The starting design was a 65-residue helical minibinder set against a glutathione transferase from Agaricales.

Target sequence: MVLKLYGNPISIATKRVAVVLHEKKIPSKSPKFWSSNLSDKFPTFYLSSTEHKRKPGELYDDDGFILYESRAIARYLEAKYPNQGPKLAPSPSDVKATALFEQAASVELSDFDPFASKAAYEAIINPVLFGMKKDQAAYDQAIATLSTKLDVYERILSKQKFLAGDEITLADLFHLSYGELLAAGGSDLLSSKGPNVARWWKDVSSRASWQAVKDSIPTSL

Starting sequence: MLKHASPEEERKARRMVKNLVRWYKNGKISEEELINLSLFFVELQGFDEDQEKEVFELLIKEVKK

Predicted structure:
Amino acid sequence: MVLKLYGNPISIATKRVAVVLHEKKIPSKSPKFWSSNLSDKFPTFYLSSTEHKRKPGELYDDDGFILYESRAIARYLEAKYPNQGPKLAPSPSDVKATALFEQAASVELSDFDPFASKAAYEAIINPVLFGMKKDQAAYDQAIATLSTKLDVYERILSKQKFLAGDEITLADLFHLSYGELLAAGGSDLLSSKGPNVARWWKDVSSRASWQAVKDSIPTSL
Amino acid sequence: MLKHASPEEERKARRMVKNLVRWYKNGKISEEELINLSLFFVELQGFDEDQEKEVFELLIKEVKK
Repeated sequence: MVLKLYGNPISIATKRVAVVLHEKKIPSKSPKFWSSNLSDKFPTFYLSSTEHKRKPGELYDDDGFILYESRAIARYLEAKYPNQGPKLAPSPSDVKATALFEQAASVELSDFDPFASKAAYEAIINPVLFGMKKDQAAYDQAIATLSTKLDVYERILSKQKFLAGDEITLADLFHLSYGELLAAGGSDLLSSKGPNVARWWKDVSSRASWQAVKDSIPTSL
Repeated sequence: MLKHASPEEERKARRMVKNLVRWYKNGKISEEELINLSLFFVELQGFDEDQEKEVFELLIKEVKK
């Protein structure tokens, strides 16, 4: 049967999983969140269409296995479907390749995500959700910090095509959601930082898998 | 007060609700966008189903004002 991804189309974590589902050609369903009946039911029925404590960003496998954390879900999907679509992580038995993959994934989590997300919150998420004005000082600080981190990316990418080596991995794909929001928020950092970061970002962000899922959040209101 | 949220969580939820419902009533976002953005907020806060239900109760109340 098919996997179920509980999430909504504008979620950053949902898109991180969705791009992997597309890359791996894995059939999946997203259960509707009240959408098919909203105009008839919104004032009176929007309290719930389910009886269980589900959260957005959870994967439900057809054997009852439930997993959360989009980066963990991505690894699970690669491990479960290693021969569908491109190989997005090395074999677990290849200890050195696995270490380099996990190193690249740690770089994304520690050196990209906190600063790209802060910039995206200030430029897009807080204004859209809360009607807040951008805190320009906080935004500028996040961009400056991210720029410093991307100096390291530029050096790594001058020596190899992707962050874990010459093959694309999940570690590269993990940048897509916040990286796209960074651009939507008005920063050209990923395209102008240096020739190797720019080439890498173009390679990763132009993939058909990402193009299929990337549009969903309003960028201005 | 929301039963399942801290005071800060409730303040953020009420701010989000007022902002999104204002845009919905002004025709700047659709009903579908209102719901999807509210679910996005729920996910960003790490809210469970009980907290989500309370957020949507606030939404419905604000829409009816």

Binder helix 1 lay against the target's hydrophobic V128, L129 and F130. Helix 2 shared that patch and extended across target I10, S11 and I12, while helix 3 reached target W34, K53 and R54. All structures and outcomes here were computed rather than measured, and may be mistaken.

## Design 1: L39R

Binder L39, in helix 2, had rested against target N8 and F33. With arginine there, the design was inferior to the start by the score. R39 kept only F33, and helix 1 lost some contacts, suggesting that a long, charged side chain fitted less well than leucine.

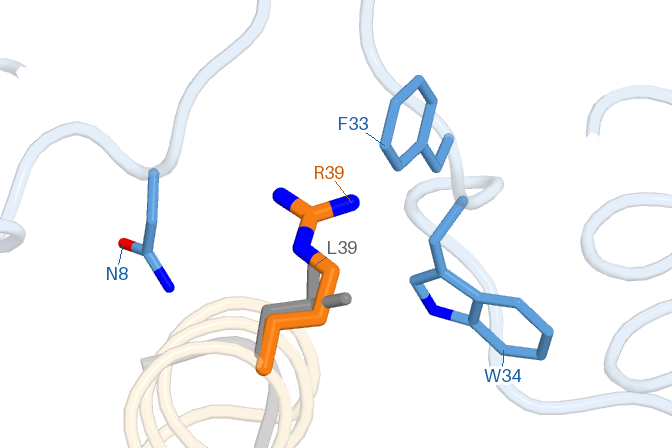
L39R near target N8, F33 and W34, with the old side chain gray, the new one orange and target residues blue. Dashes in these pictures mark polar contacts in a single prediction; the description keeps to bonds found in a majority of the models.

## Design 2: M16Q and E49S

Binder M16 in helix 1 had touched target L129 and F130, while E49 in helix 3 had met target H52, K53 and R54. The score placed this pair far below the start. No reliable pose emerged, so lost hydrophobic packing at position 16 and shorter reach at 49 both remained possible causes.

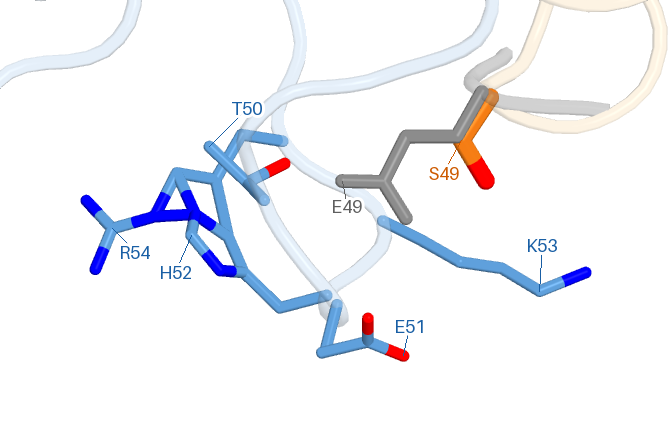
E49S laid onto the earlier pose, beside target H52, K53 and R54.

## Design 3: L37E and F56Y

In helix 2, binder L37 had nestled among target I10, V128, L129 and P218; in helix 3, F56 had touched target W34 and Y46. The result was far inferior to the start and could not be placed confidently. Burying a carboxylate among nonpolar residues was a plausible cause, although F56Y may have contributed.

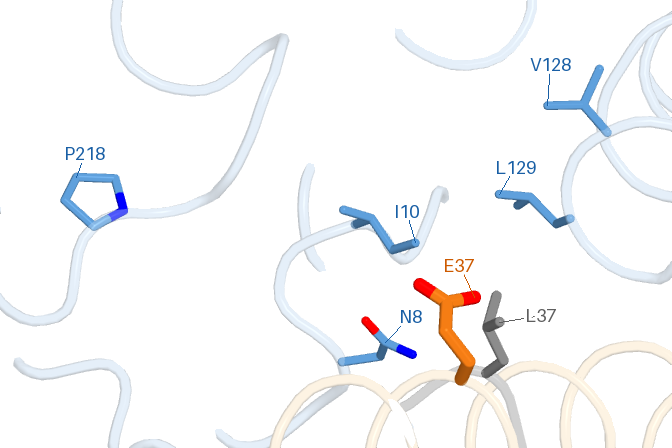
L37E among target I10, V128, L129 and P218.

## Design 4: E57L and K64Y

Both changes lay in binder helix 3, where E57 had contacted target L47 and K64 had no lasting partner. By the score, this design was inferior to the start. L57 met target F42 and Y64 reached target S39, contacts that did not explain the decline.

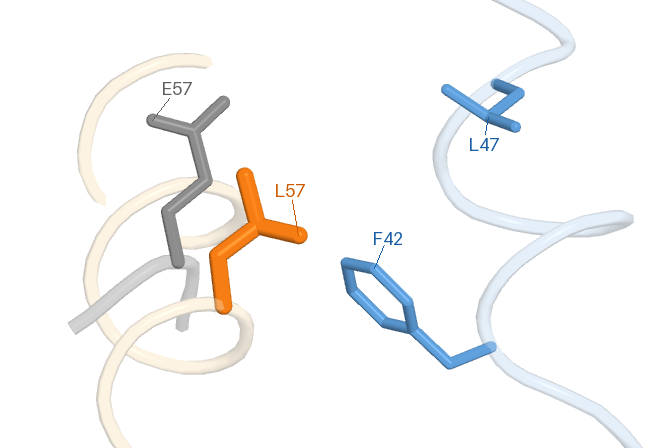
E57L with target F42 and L47.

## Design 5: R15L and E43R

Binder R15 in helix 1 had hydrogen-bonded to the backbone of target F130, while E43 in helix 2 had bonded to target S11 and touched P56. Replacing both gave a design far inferior to the start, with no dependable pose. Leucine's inability to form a side-chain hydrogen bond, or the charge reversal at 43, could have been responsible.

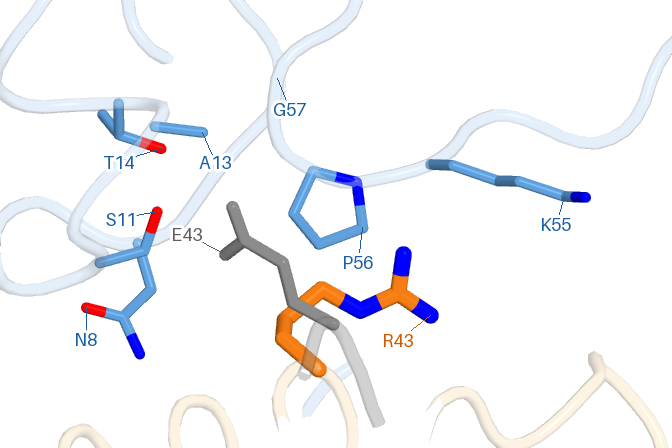
E43R near target S11, A13 and P56.

## Design 6: N19H

Binder N19, in helix 1, had hydrogen-bonded to the target backbone at V128 and L129. Histidine proved superior by the score, making this the best design so far. H19 bonded to the backbone of target P127, V128 and G131 and lay against L129, F130, G131 and L221. Its ring probably suited this helix end by combining polar nitrogens with a flat packing surface. N19H was carried forward.

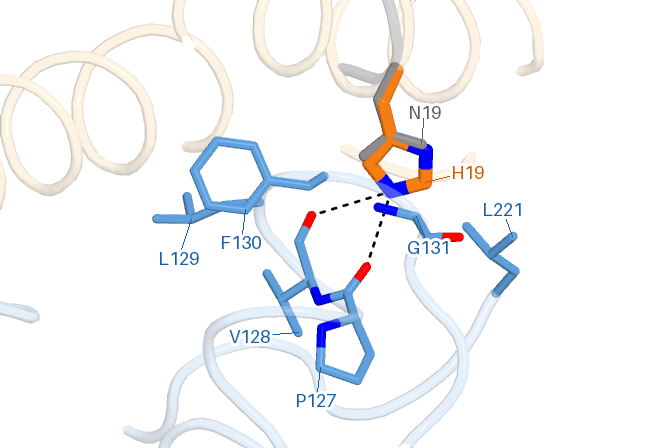
N19H beside target P127 through G131 and L221.

## Design 7: M16F and E49W

Aromatic residues replaced binder M16, which had touched target L129 and F130, and E49, which had touched target K53. The outcome was far inferior to N19H alone. F16 retained only F130, W49 shifted to target H52, and binder K12 and R15 lost F130. A rigid ring at 16 may have displaced its neighbours, though neither change was isolated.

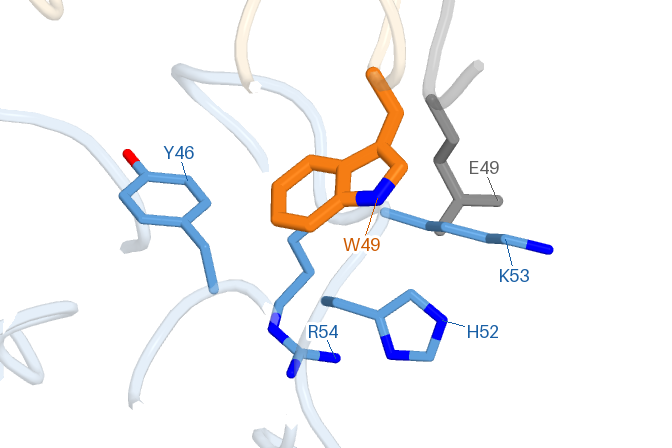
E49W near target Y46, H52, K53 and R54.

## Design 8: R15F and H19M

Binder R15 and H19 had supplied helix 1's hydrogen bonds to the target backbone between P127 and G131. Against the best design so far, their replacements were far inferior by the score. F15 lay on target L129, F130 and G131, while M19 touched only V128. Binder R11 picked up a bond to target F130, but this and the added hydrophobicity apparently did not compensate for the lost bonds.

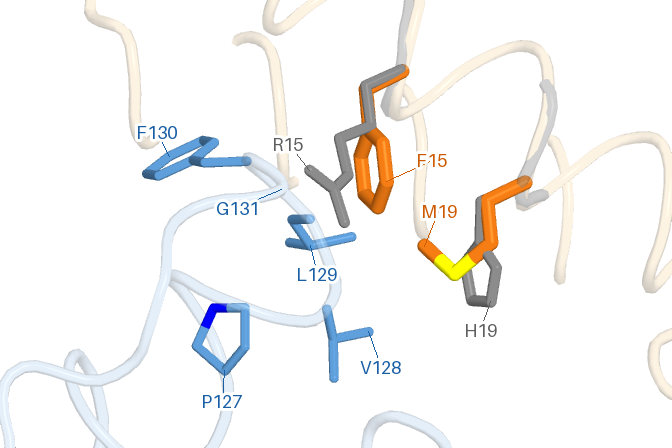
H19M and R15F beside target P127 through G131, with the old binder laid onto the new pose.

## Design 9: E43W and L44F

These neighbours in binder helix 2 had engaged target S11, through E43's hydrogen bond, and Y121, through L44's packing. Enlarging both left the design far inferior to N19H alone. Its pose was uncertain, so crowding by the two rings could only be conjectured.

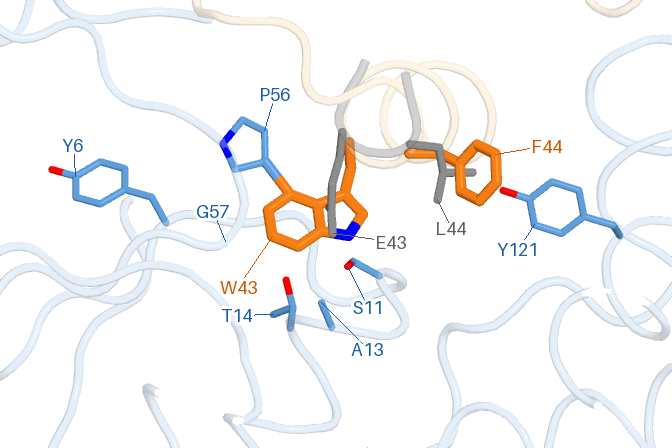
E43W and L44F near target S11, P56 and Y121.

## Design 10: W23N and F56M

Binder W23 in helix 1 had contacted target V128, S220 and L221, and F56 in helix 3 had rested on target Y46. By the score, the pair was superior to N19H alone, and both changes joined the best design so far. N23 touched only L221, M56 met target W34, and binder L37 gained target I217. Smaller side chains may have let the helices settle more comfortably, but neither change could be credited separately.

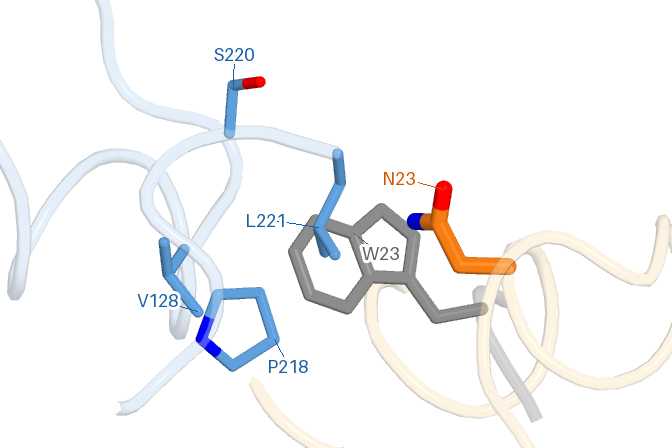
W23N near target V128, P218, S220 and L221.

## Design 11: N23R

Arginine replaced the newly introduced binder N23, which had touched target L221. This design was far inferior to Design 10. R23 kept L221 and bonded to the backbone of target S220, but binder H19 lost target P127 and L221, and binder L37 lost I217. The new bond seemed to come at the expense of nearby interactions.

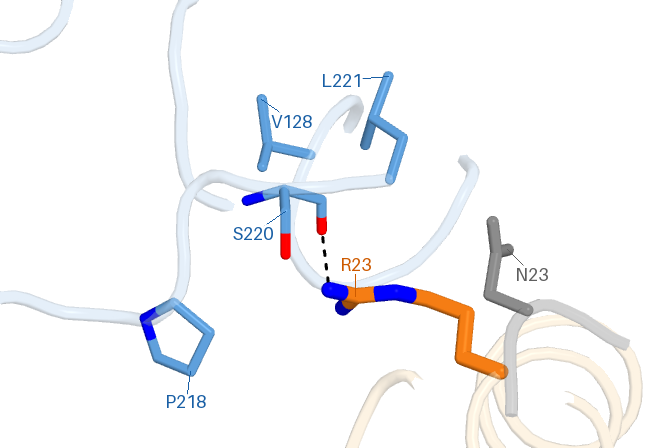
N23R beside target S220 and L221.

## Design 12: F41L

Binder F41, in helix 2, had lain against target F130. The score showed leucine to be far inferior to the phenylalanine of the best design so far. L41 still reached F130, but binder K12 and R15 no longer did. The aromatic ring may therefore have helped hold that target residue against helix 1.

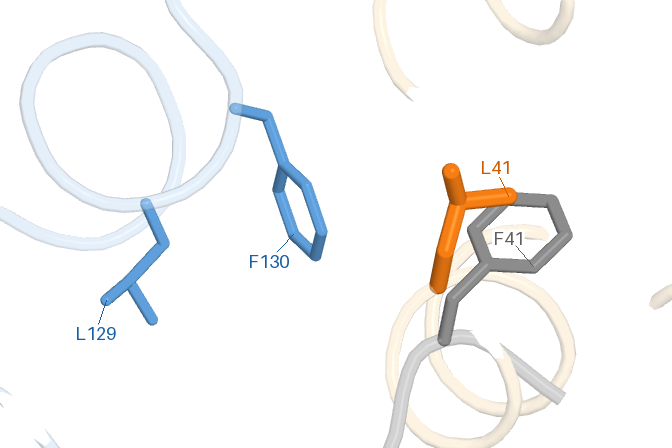
F41L with target L129 and F130.

## Design 13: H19R

Arginine took the place of binder H19, which had bonded to the backbone of target P127, V128 and G131. Relative to Design 10, it was far inferior by the score. R19 preserved the bonds to P127 and V128 but lost the G131 bond and the packing against L129 and L221. Histidine's compact shape probably mattered alongside its hydrogen bonding.

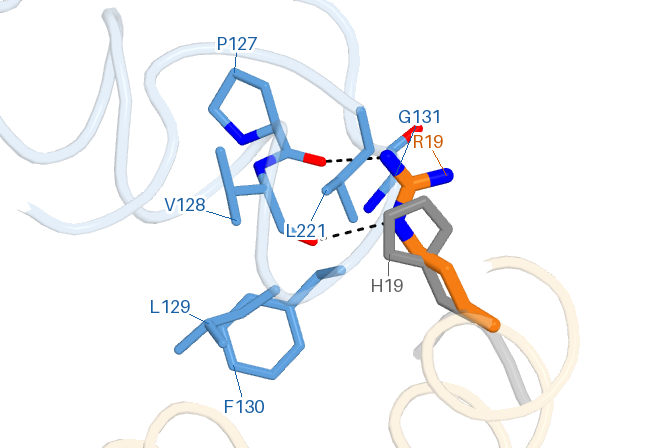
H19R beside target P127 through G131 and L221.

## Design 14: E43Y

Binder E43 had hydrogen-bonded to target S11 and touched P56. With tyrosine, the design was inferior to the best design so far. Y43 contacted target S11, A13 and P56 and bonded to the A13 backbone, but the S11 bond disappeared and binder L37 lost target I10. A preference for the smaller, acidic glutamate would also fit Designs 5 and 9.

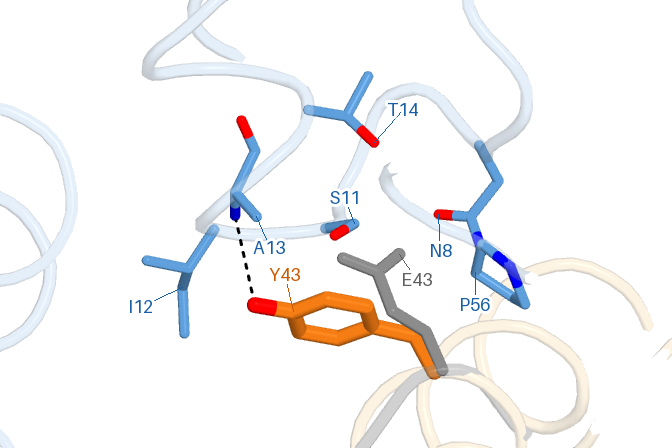
E43Y among target S11, A13 and P56.

## Design 15: L2F

Binder L2, in the N-terminal loop, had made no persistent contact with the target. Phenylalanine left the design about level with Design 10 by the score. F2 likewise found no steady partner, which probably explained the indifference, and the change was not kept.

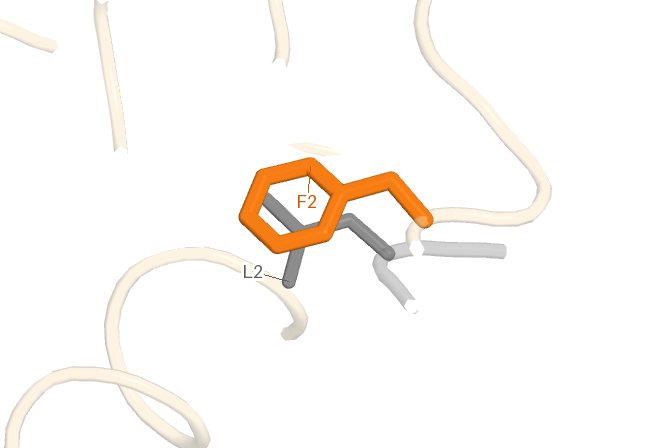
L2F, with no target residue near enough to draw.

## The resulting interface

Design 10, carrying N19H, W23N and F56M, was the best overall. It was far superior to the start by the score, and its interface was predicted with confidence.

Final sequence: MLKHASPEEERKARRMVKHLVRNYKNGKISEEELINLSLFFVELQGFDEDQEKEVMELLIKEVKK

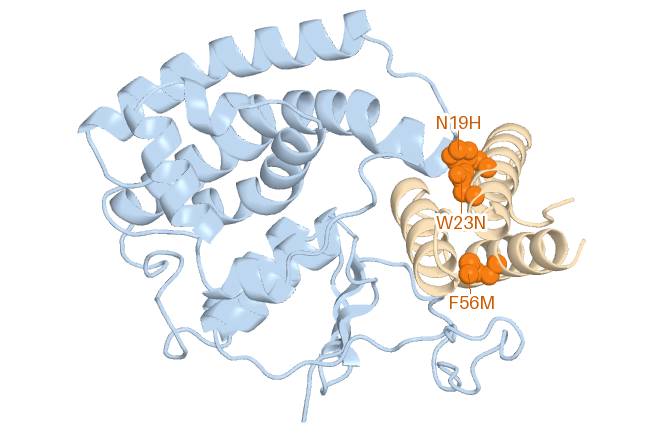
The final complex, with the target pale blue, the binder pale orange and the changed side chains as orange spheres.

The predictions favored a hydrophobic centre, with binder L37 and F40 spanning target I10, L129 and I217, and binder M16 and an aromatic F41 against target F130. Beside it, they favored hydrogen bonds to the target backbone from binder R15 and especially H19. Glutamate was preferred at binder position 43, facing target S11, and in the final model binder E49, D50 and E52 formed salt bridges with target K53 or R54. The smaller N23 and M56 were favored as a pair on the binder.

The binder changes to avoid, by these predictions, were arginine at 19, 23 or 39, leucine at 41 and tyrosine at 43. Paired changes argued less directly against charge at 37 and against nonpolar replacements for the backbone-bonding residues at 15 and 19.